# Designing a nanobody against a DUF433 protein

A tryptophan, set in a loop between a lysine and an arginine, is the most distinctive residue of this site on a DUF433 domain-containing protein from the Terrabacteria group. Nearby, a helix offers a glutamate and two leucines, followed by a loop with two isoleucines.

Target: MPLPWIEKSQPEWNFLVSRPHKWRKQLYIKGTKIPASTVWSGTRTNKLTPEEAAENWDIPLKAVLEAIKYCEQNRDLLKMEALEERHLLEAAGIICEPEDSH

Starting nanobody: QVQLQESGGGLVQPGGSLRLSCTASESIGSLAVLGWYRQISGKERELVARILNFDSRTDYSDSVKGRFTITRDNTKNTVYLQMNSLKRGDTAVYYCNAVDFDYDGIVRIWGQGTQVTVSS

Backbone model:
């Protein structure tokens, strides 16, 4: 049974929490299934102000600001999790090395 | 579970363009793979295009390279397929697809499909 509701408070973050996952350790917006990195990357890609991002995801402005700060401080973690995701997709046969035809 | 809904299909002349949209019921920002498949009548469903979350790499089938472009917009929970220079052989039902990792493992999610018909 998935346990997506179990949140663990973090001492330095008011609006970011950890959630159980086999390999993702990055933090999530409190009360949601939205990773902090989703807010961070989506805000950058679409050139949103923090206020526009808060409106877009219907989350407090302070949550957006925490997500951005958290992701800037944890770039190495986010890179490692992207590599693990790639590895797991390859191991499951969903993707293969570049230049293969499928 | 995330639900996917396609739109934008229709009838178009050869050489024309269409843009398909696929809207998710939840955030797409953590979905491991987002893509489009199609089923040409009498054939098996085949990959058309996909975006990998970990590096935003796009993969296309050889039959659509240079004509189709997949993009996503996490702020709208939407993935798009821009189809240009359409040919009669592109006639198919187009399906949105996502792959995610939940606590129990890999989950594959499909939309209901939207018909694209290329005919003059």
């Amino acid at each position: 049974m998935p346990l997506p509701w179990i949140e663990k408070s973090q001492p330095e973050w008011n609006f970011l929490v950890s959630r159980p996952h086999k390999w993702r350790k990055q933090l999530y917006i409190k009360g949601t299934k939205i990773p902090a990195s989703t807010v961070w990357s989506g805000t950058r890609t679409n050139k949103l102000t923090p206020e526009e991002a808060a409106e877009n995801w219907d989350i407090p402005l302070k949550a957006v600001l925490e997500a951005i700060k958290y992701c800037e401080q944890n770039r190495d973690l986010l890179k490692m999790e992207a590599l693990e995701e790639r590895h797991l997709l390859e191991a499951a046969g969903i993707i293969c090395e570049p230049e293969d035809s499928h | 579970q995330v639900q996917l809904q396609e739109s934008g299909g229709g009838l178009v002349q050869p050489g024309g363009s269409l843009r398909l949209s696929c809207t998710a019921s939840e955030s797409i920002g953590s979905l491991a793979v987002l893509g489009w498949y199609r089923q040409i009548s009498g054939k098996e469903r085949e990959l058309v295009a996909r975006i990998l979350n970990f590096d935003s790499r796009t993969d296309y089938s050889d039959s659509v390279k240079g004509r189709f472009t997949i993009t996503r917009d996490n702020t709208k929970n939407t993935v798009y397929l821009q189809m240009n220079s359409l040919k009669r052989g592109d006639t198919a039902v187009y399906y949105c697809n996502a792959v995610d990792f939940d606590y129990d493992g890999i989950v594959r999610i499909w939309g209901q499909g939207t018909q694209v018909t290329v005919s003059s």

Numbering runs sequentially along each chain, with no antibody scheme. All structures and effects on binding here come from computation; none is measured.

At the start, the binder's CDR3 residue Phe101 lies against target Trp23, Glu85, Leu88 and Leu89. In CDR2, Asn53 hydrogen-bonds to target Glu85, and Phe54 covers target Ala82, Arg86, Leu89 and Ile95. Each variant is built on, and compared with, the best design so far, the incumbent.

## L52F

L52F is predicted to make a better binder than the starting design. In CDR2, Leu52 rests on target Ile95, whereas Phe52 meets the neighboring Cys96. The larger ring plausibly covers this nonpolar stretch more fully. The change is kept.

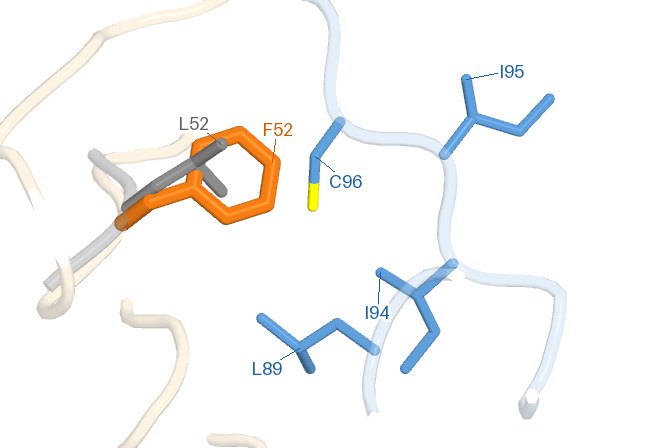
L52F beside target Leu89, Ile94, Ile95 and Cys96, with the old side chain gray, the new one orange and target residues blue. The close-ups each come from a single predicted structure, whose polar contacts are dashed; only those that persist from model to model count as bonds in the text.

## I106V

With I106V, the binder should bind less avidly than the incumbent. Both side chains at this CDR3 position touch target Ala92, so the contacts don't explain the loss. Valine is one carbon smaller and may fit less snugly. Ile106 stays.

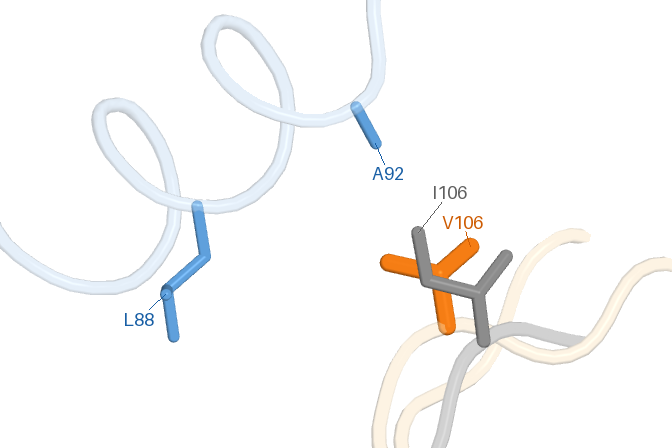
I106V near target Leu88 and Ala92.

## F54A and I106V

With F54A and I106V, the binder ends up binding far worse in the prediction. Phe54 spans target Ala82, Arg86, Leu89 and Cys96. Without it the nanobody resettles, and Ala54 makes a backbone hydrogen bond with target Gly42 instead. Val106 touches target Leu88 and Ala92, while the binder's Asn53 loses target Glu85. Since I106V alone costs less, removing the ring appears to hurt in this background.

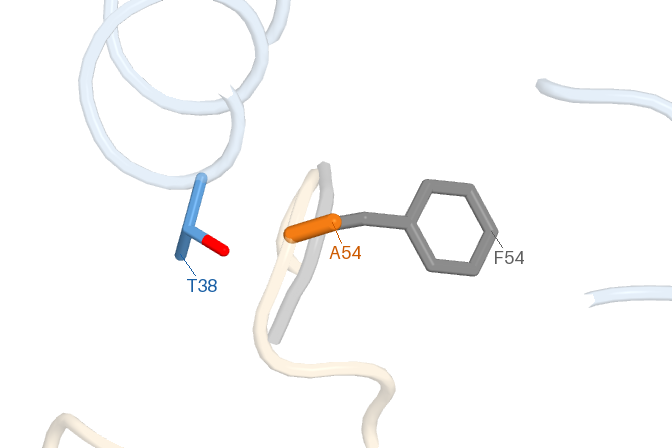
F54A near target Thr38, with the old binder overlaid on the new pose.

## V33I, I106V and R108Q

Were the binder to take on V33I, I106V and R108Q, the expected result would be a large loss of binding. Ile33 in CDR1 keeps valine's contact with target Leu89, Val106 adds target Leu88 and Leu89, and Gln108 in CDR3 settles against target Ile94, which arginine only grazes. But the nanobody moves, taking its Ala32 and Asn53 away from target Glu85. The three effects can't be separated, and the incumbent stands.

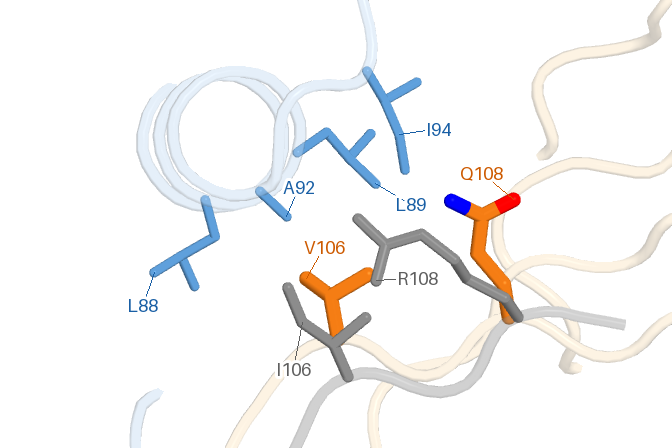
I106V and R108Q with target Leu88, Leu89, Ala92 and Ile94.

## A32E

The A32E variant probably binds far worse, going by the model. Ala32 in CDR1 tucks against target Glu85 and Leu89. Glutamate gains a salt bridge with target Arg24, but also puts a negative charge beside Glu85. Repulsion and added bulk likely explain why the binder repositions, pulling its Phe54 off target Ala82 and Arg86. Alanine stays.

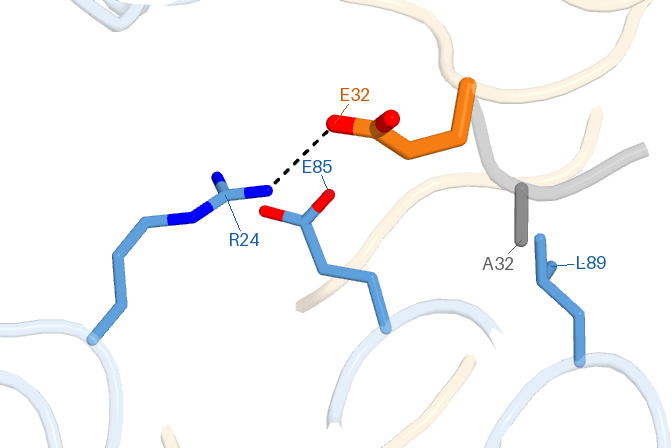
A32E among target Arg24, Glu85 and Leu89.

## F54A, S56G and I106V

For this binder, combining F54A, S56G and I106V is predicted to hinder binding severely. The Phe54 contacts again vanish as the nanobody reorients, this time leaving the Ala54 backbone hydrogen-bonded to target Ser41. Val106 touches target Leu88 and Ala92. Neither serine nor glycine at CDR2 position 56 engages the target consistently, and glycine doesn't rescue the other two changes. None is kept.

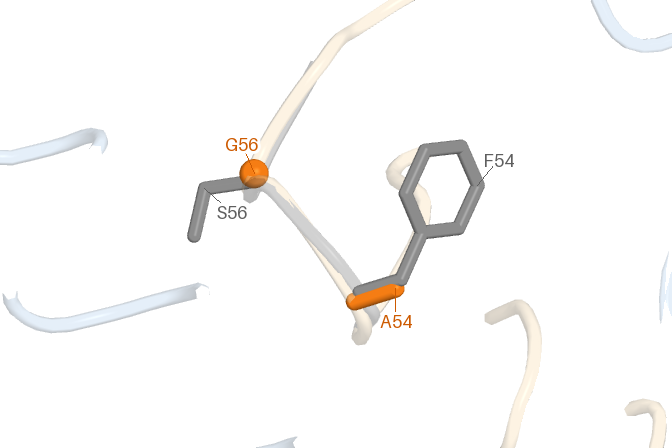
F54A and S56G, with the old binder overlaid on the new pose and no target residue close enough to draw.

## N53I, F54A and D102P

Against the incumbent, N53I, F54A and D102P are predicted to give a better binder. The nanobody docks differently. Ile53 gives up asparagine's hydrogen bond to target Glu85 and only brushes target Trp57, while Ala54 sits against target Thr38. In CDR3, Asp102 has no lasting contact, but the Pro102 backbone hydrogen-bonds to target His21. The binder's Ser56 and framework Asn74 gain hydrogen bonds to target Asn46 and Asn56, respectively.

Proline may stiffen CDR3 usefully, though no single change can claim the credit. Phe54 evidently matters in the earlier arrangement but is dispensable in this one. All three changes are carried forward.

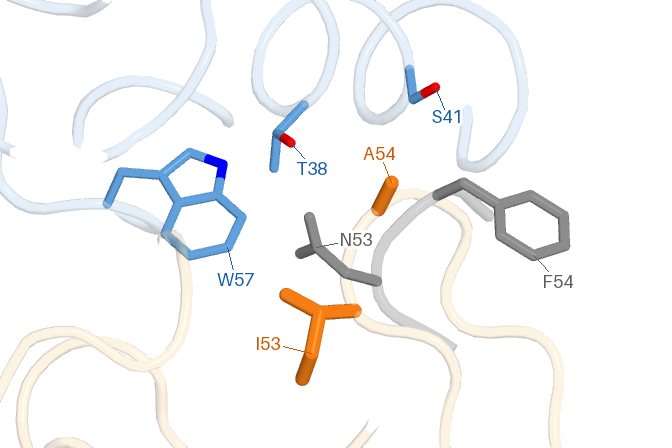
F54A and N53I near target Thr38, Ser41 and Trp57, with the old binder overlaid on the new pose.

## S56G, F101V and R108N

A binder with S56G, F101V and R108N should bind far less avidly than the new incumbent. Each change removes something. Gly56 lacks serine's hydrogen bond to target Asn46, and Asn108 falls short of target Ile94. Val101 keeps target Trp23 and Glu85, but loses both target leucines and the backbone bond to His21, presumably being too short to span the site. The set is dropped.

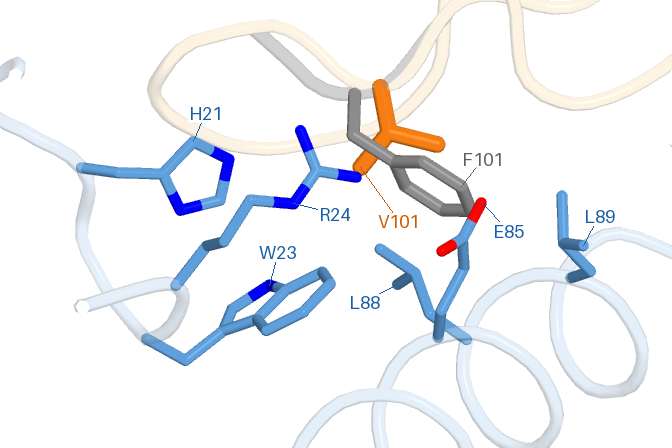
F101V with target His21, Trp23, Arg24, Glu85, Leu88 and Leu89.

## Y103K, D104N and R108I

As for Y103K, D104N and R108I, the modelled binder ends up binding much worse. Tyr103 in CDR3 lies along target Pro20, His21 and Lys22; lysine keeps only the Pro20 contact and the backbone bond with Lys22. Asn104 forfeits aspartate's salt bridge to that lysine, and Ile108 loses target Ile94. Replacing a negative charge with a nearby positive one probably suits this basic loop poorly. The incumbent stands.

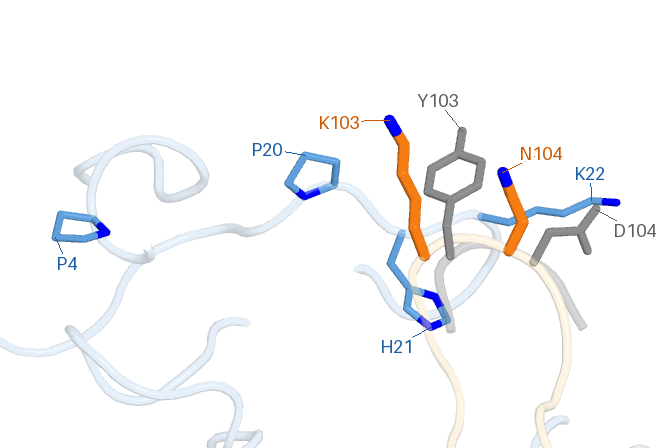
Y103K and D104N near target Pro4, Pro20, His21 and Lys22.

## F101Y and R108Y

Adopting F101Y and R108Y would bring a large predicted loss of binding. Tyr101 adds a hydrogen bond to target Glu85 but loses Leu88. Tyr108 keeps target Ile94 and bonds to the backbone of target Ala92. Meanwhile, the binder's Arg50 and Pro102 lose their bonds to target Ile94 and His21. The new hydrogen bonds apparently don't repay what is disturbed, and neither change is kept.

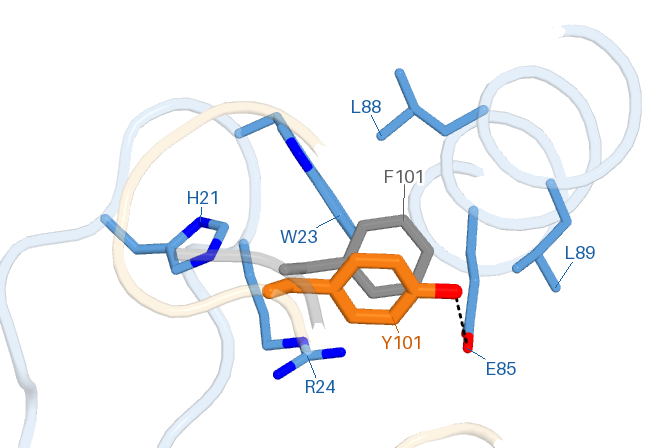
F101Y with target His21, Trp23, Arg24, Glu85, Leu88 and Leu89.

## A32P

The A32P variant is predicted to bind about as well as the incumbent. In the current arrangement, alanine and proline both only skim target Glu85. A compact, uncharged replacement seems to have little to disturb. Ala32 stays.

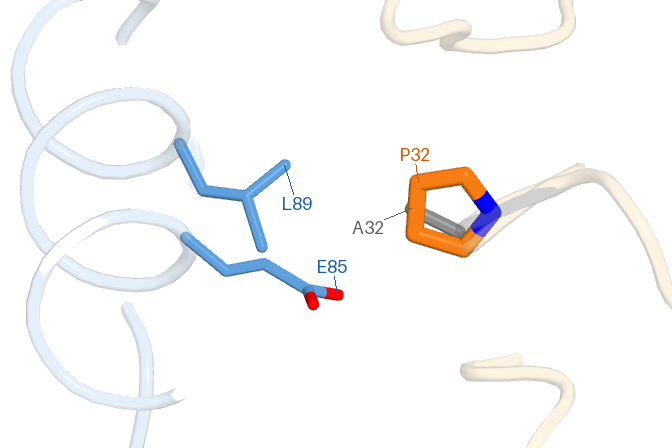
A32P near target Glu85 and Leu89.

## P102D and R108Q

Together, P102D and R108Q are expected to hinder binding badly. Asp102 retains the backbone bond to target His21, but the binder's Phe101 loses its own, and Asp104 loses its salt bridge with target Lys22. Gln108 only grazes target Ile94. The disturbance around position 102 fits the idea that proline shapes the loop, without isolating it. Both changes are dropped.

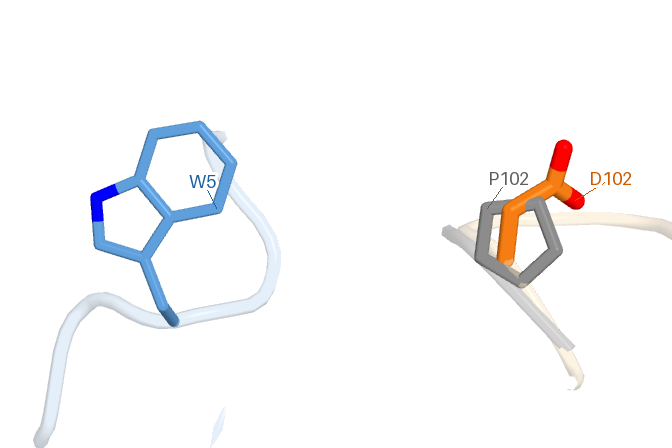
P102D near target Trp5.

## S56G, T58I and F101L

S56G, T58I and F101L are predicted to leave a poorer binder than the incumbent. Gly56 loses the bond to target Asn46, and CDR2 position 58 stays off the interface either way. Leu101 holds target His21, Trp23 and Glu85 but misses Leu88 and Leu89, suggesting that it can't match the ring's reach. The incumbent stands.

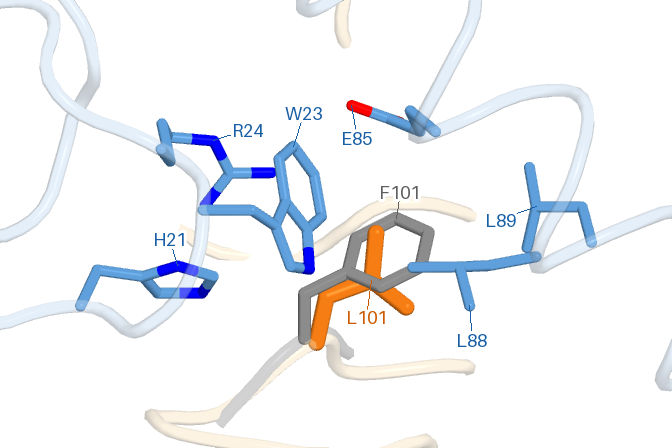
F101L with target His21, Trp23, Arg24, Glu85, Leu88 and Leu89.

## V33I and R108Q

The binder with V33I and R108Q should bind more avidly than the incumbent. Val33 now only brushes target Leu89, and the longer isoleucine closes that gap. Gln108 lies against target Ile94, as arginine does. The added packing is a plausible cause, though the changes aren't separated. This pair fared badly alongside I106V in the earlier arrangement, so context matters. Both are carried forward.

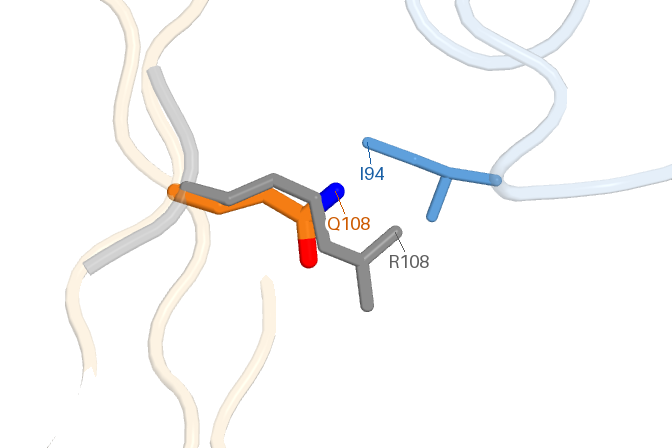
R108Q beside target Ile94.

## S27G

With S27G, the binder is expected to end up binding about as well as before. Ser27 in CDR1 has only a glancing contact with target Ile34, and glycine has none that lasts, so there seems little to lose. Serine stays.

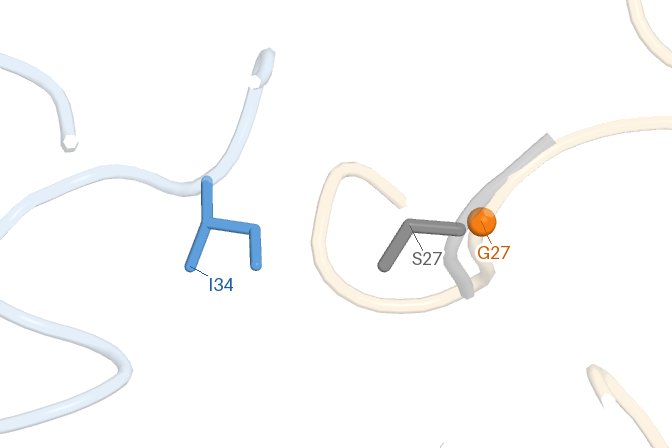
S27G near target Ile34.

## S56G, R57S and F101L

Were the binder to take on S56G, R57S and F101L, the computed result would be a loss of binding. CDR2 position 57 makes no lasting contact as arginine or serine. Once again, Gly56 gives up target Asn46 and Leu101 gives up target Leu88 and Leu89. These two shared changes are the likely cause, in unknown proportions. The set is dropped.

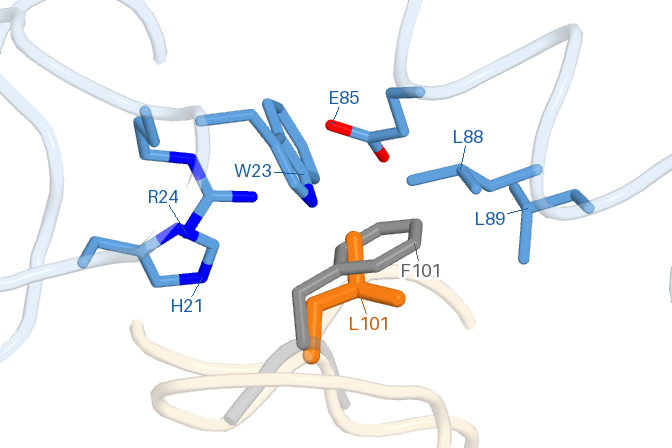
F101L amid target His21, Trp23, Arg24, Glu85, Leu88 and Leu89.

## G29N and S56H

The variant with G29N and S56H probably binds far worse, according to the prediction. Gly29 in CDR1 skims target Ile34, Pro35, Thr38 and Trp57; asparagine presses against Ile34 and Trp57. His56 leans on target Asn46 and hydrogen-bonds to target Asn56. However, the binder's Asn74 loses its hold on target Asn56 and Trp57, so the larger side chains may be crowding it out. Neither is kept.

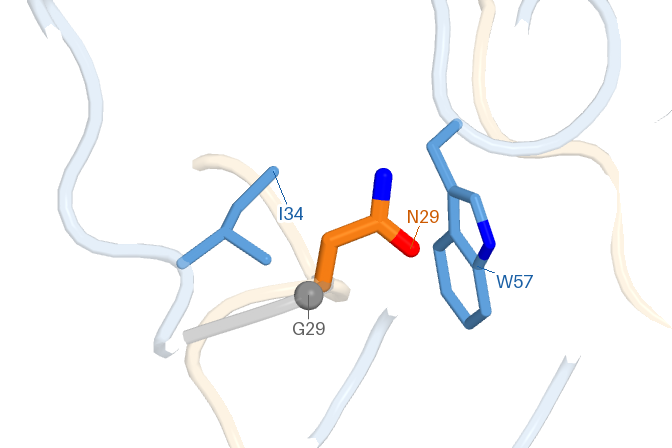
G29N near target Ile34 and Trp57.

## I33F, G105W and Q108L

For this binder, I33F, G105W and Q108L are predicted to hinder binding greatly. Phe33 leaves target Leu89 for Ile94, which Leu108 also touches, as glutamine does. Gly105 in CDR3 grazes target Leu88, but tryptophan finds no stable partner. The binder's Pro102, Tyr103 and Asp104 each lose a polar link to target His21 or Lys22, suggesting that the extra bulk distorts CDR3. The incumbent stands.

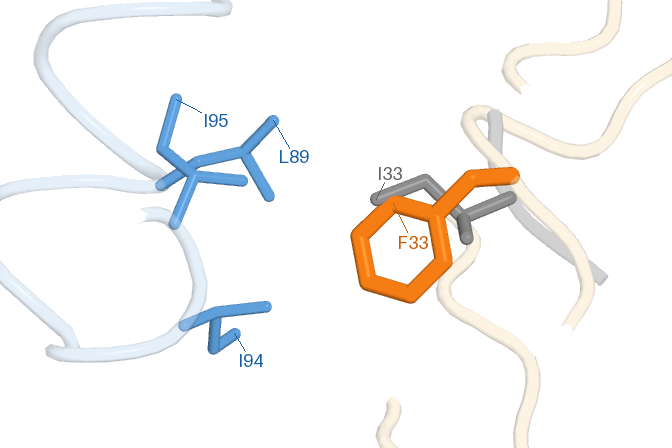
I33F near target Leu89, Ile94 and Ile95.

## What this target wants

The best design carries V33I, L52F, N53I, F54A, D102P and R108Q. It is predicted to bind far better than the start, with a confidently modelled interface.

Final nanobody: QVQLQESGGGLVQPGGSLRLSCTASESIGSLAILGWYRQISGKERELVARIFIADSRTDYSDSVKGRFTITRDNTKNTVYLQMNSLKRGDTAVYYCNAVDFPYDGIVQIWGQGTQVTVSS

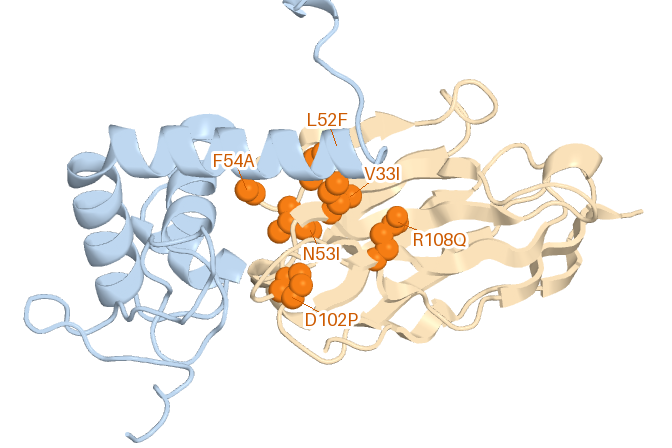
The final complex, with the target pale blue, the binder pale orange and side chains that differ from the start as orange spheres.

The predictions favor an interface centered on CDR3, with phenylalanine at binder position 101 spanning target Trp23, Glu85, Leu88 and Leu89. Beside it, they favor proline at 102, an aromatic ring at 103 and an acid at 104 to engage target Pro20, His21 and Lys22.

Along the target's nonpolar stretch from Leu89 to Ile95, they favor isoleucine at binder positions 33 and 106 and phenylalanine at 52. The binder's Arg50 bonds to the backbone of target Ile94, with Val99 and Gln108 resting against that residue. Elsewhere, the binder's Ala54 suits target Thr38 when accompanied by Ile53 and Pro102, and its Ser56 and Asn74 supply hydrogen bonds to the target's asparagines.

The predictions argue against an acid at binder position 32 and valine at 106. Less certainly, because these changes come in groups, they disfavor replacing Phe101, Pro102 or Ser56, neutralizing Asp104, enlarging Gly29 or Gly105, and putting a ring at 33. Above all, they favor new contacts that leave the existing ones intact.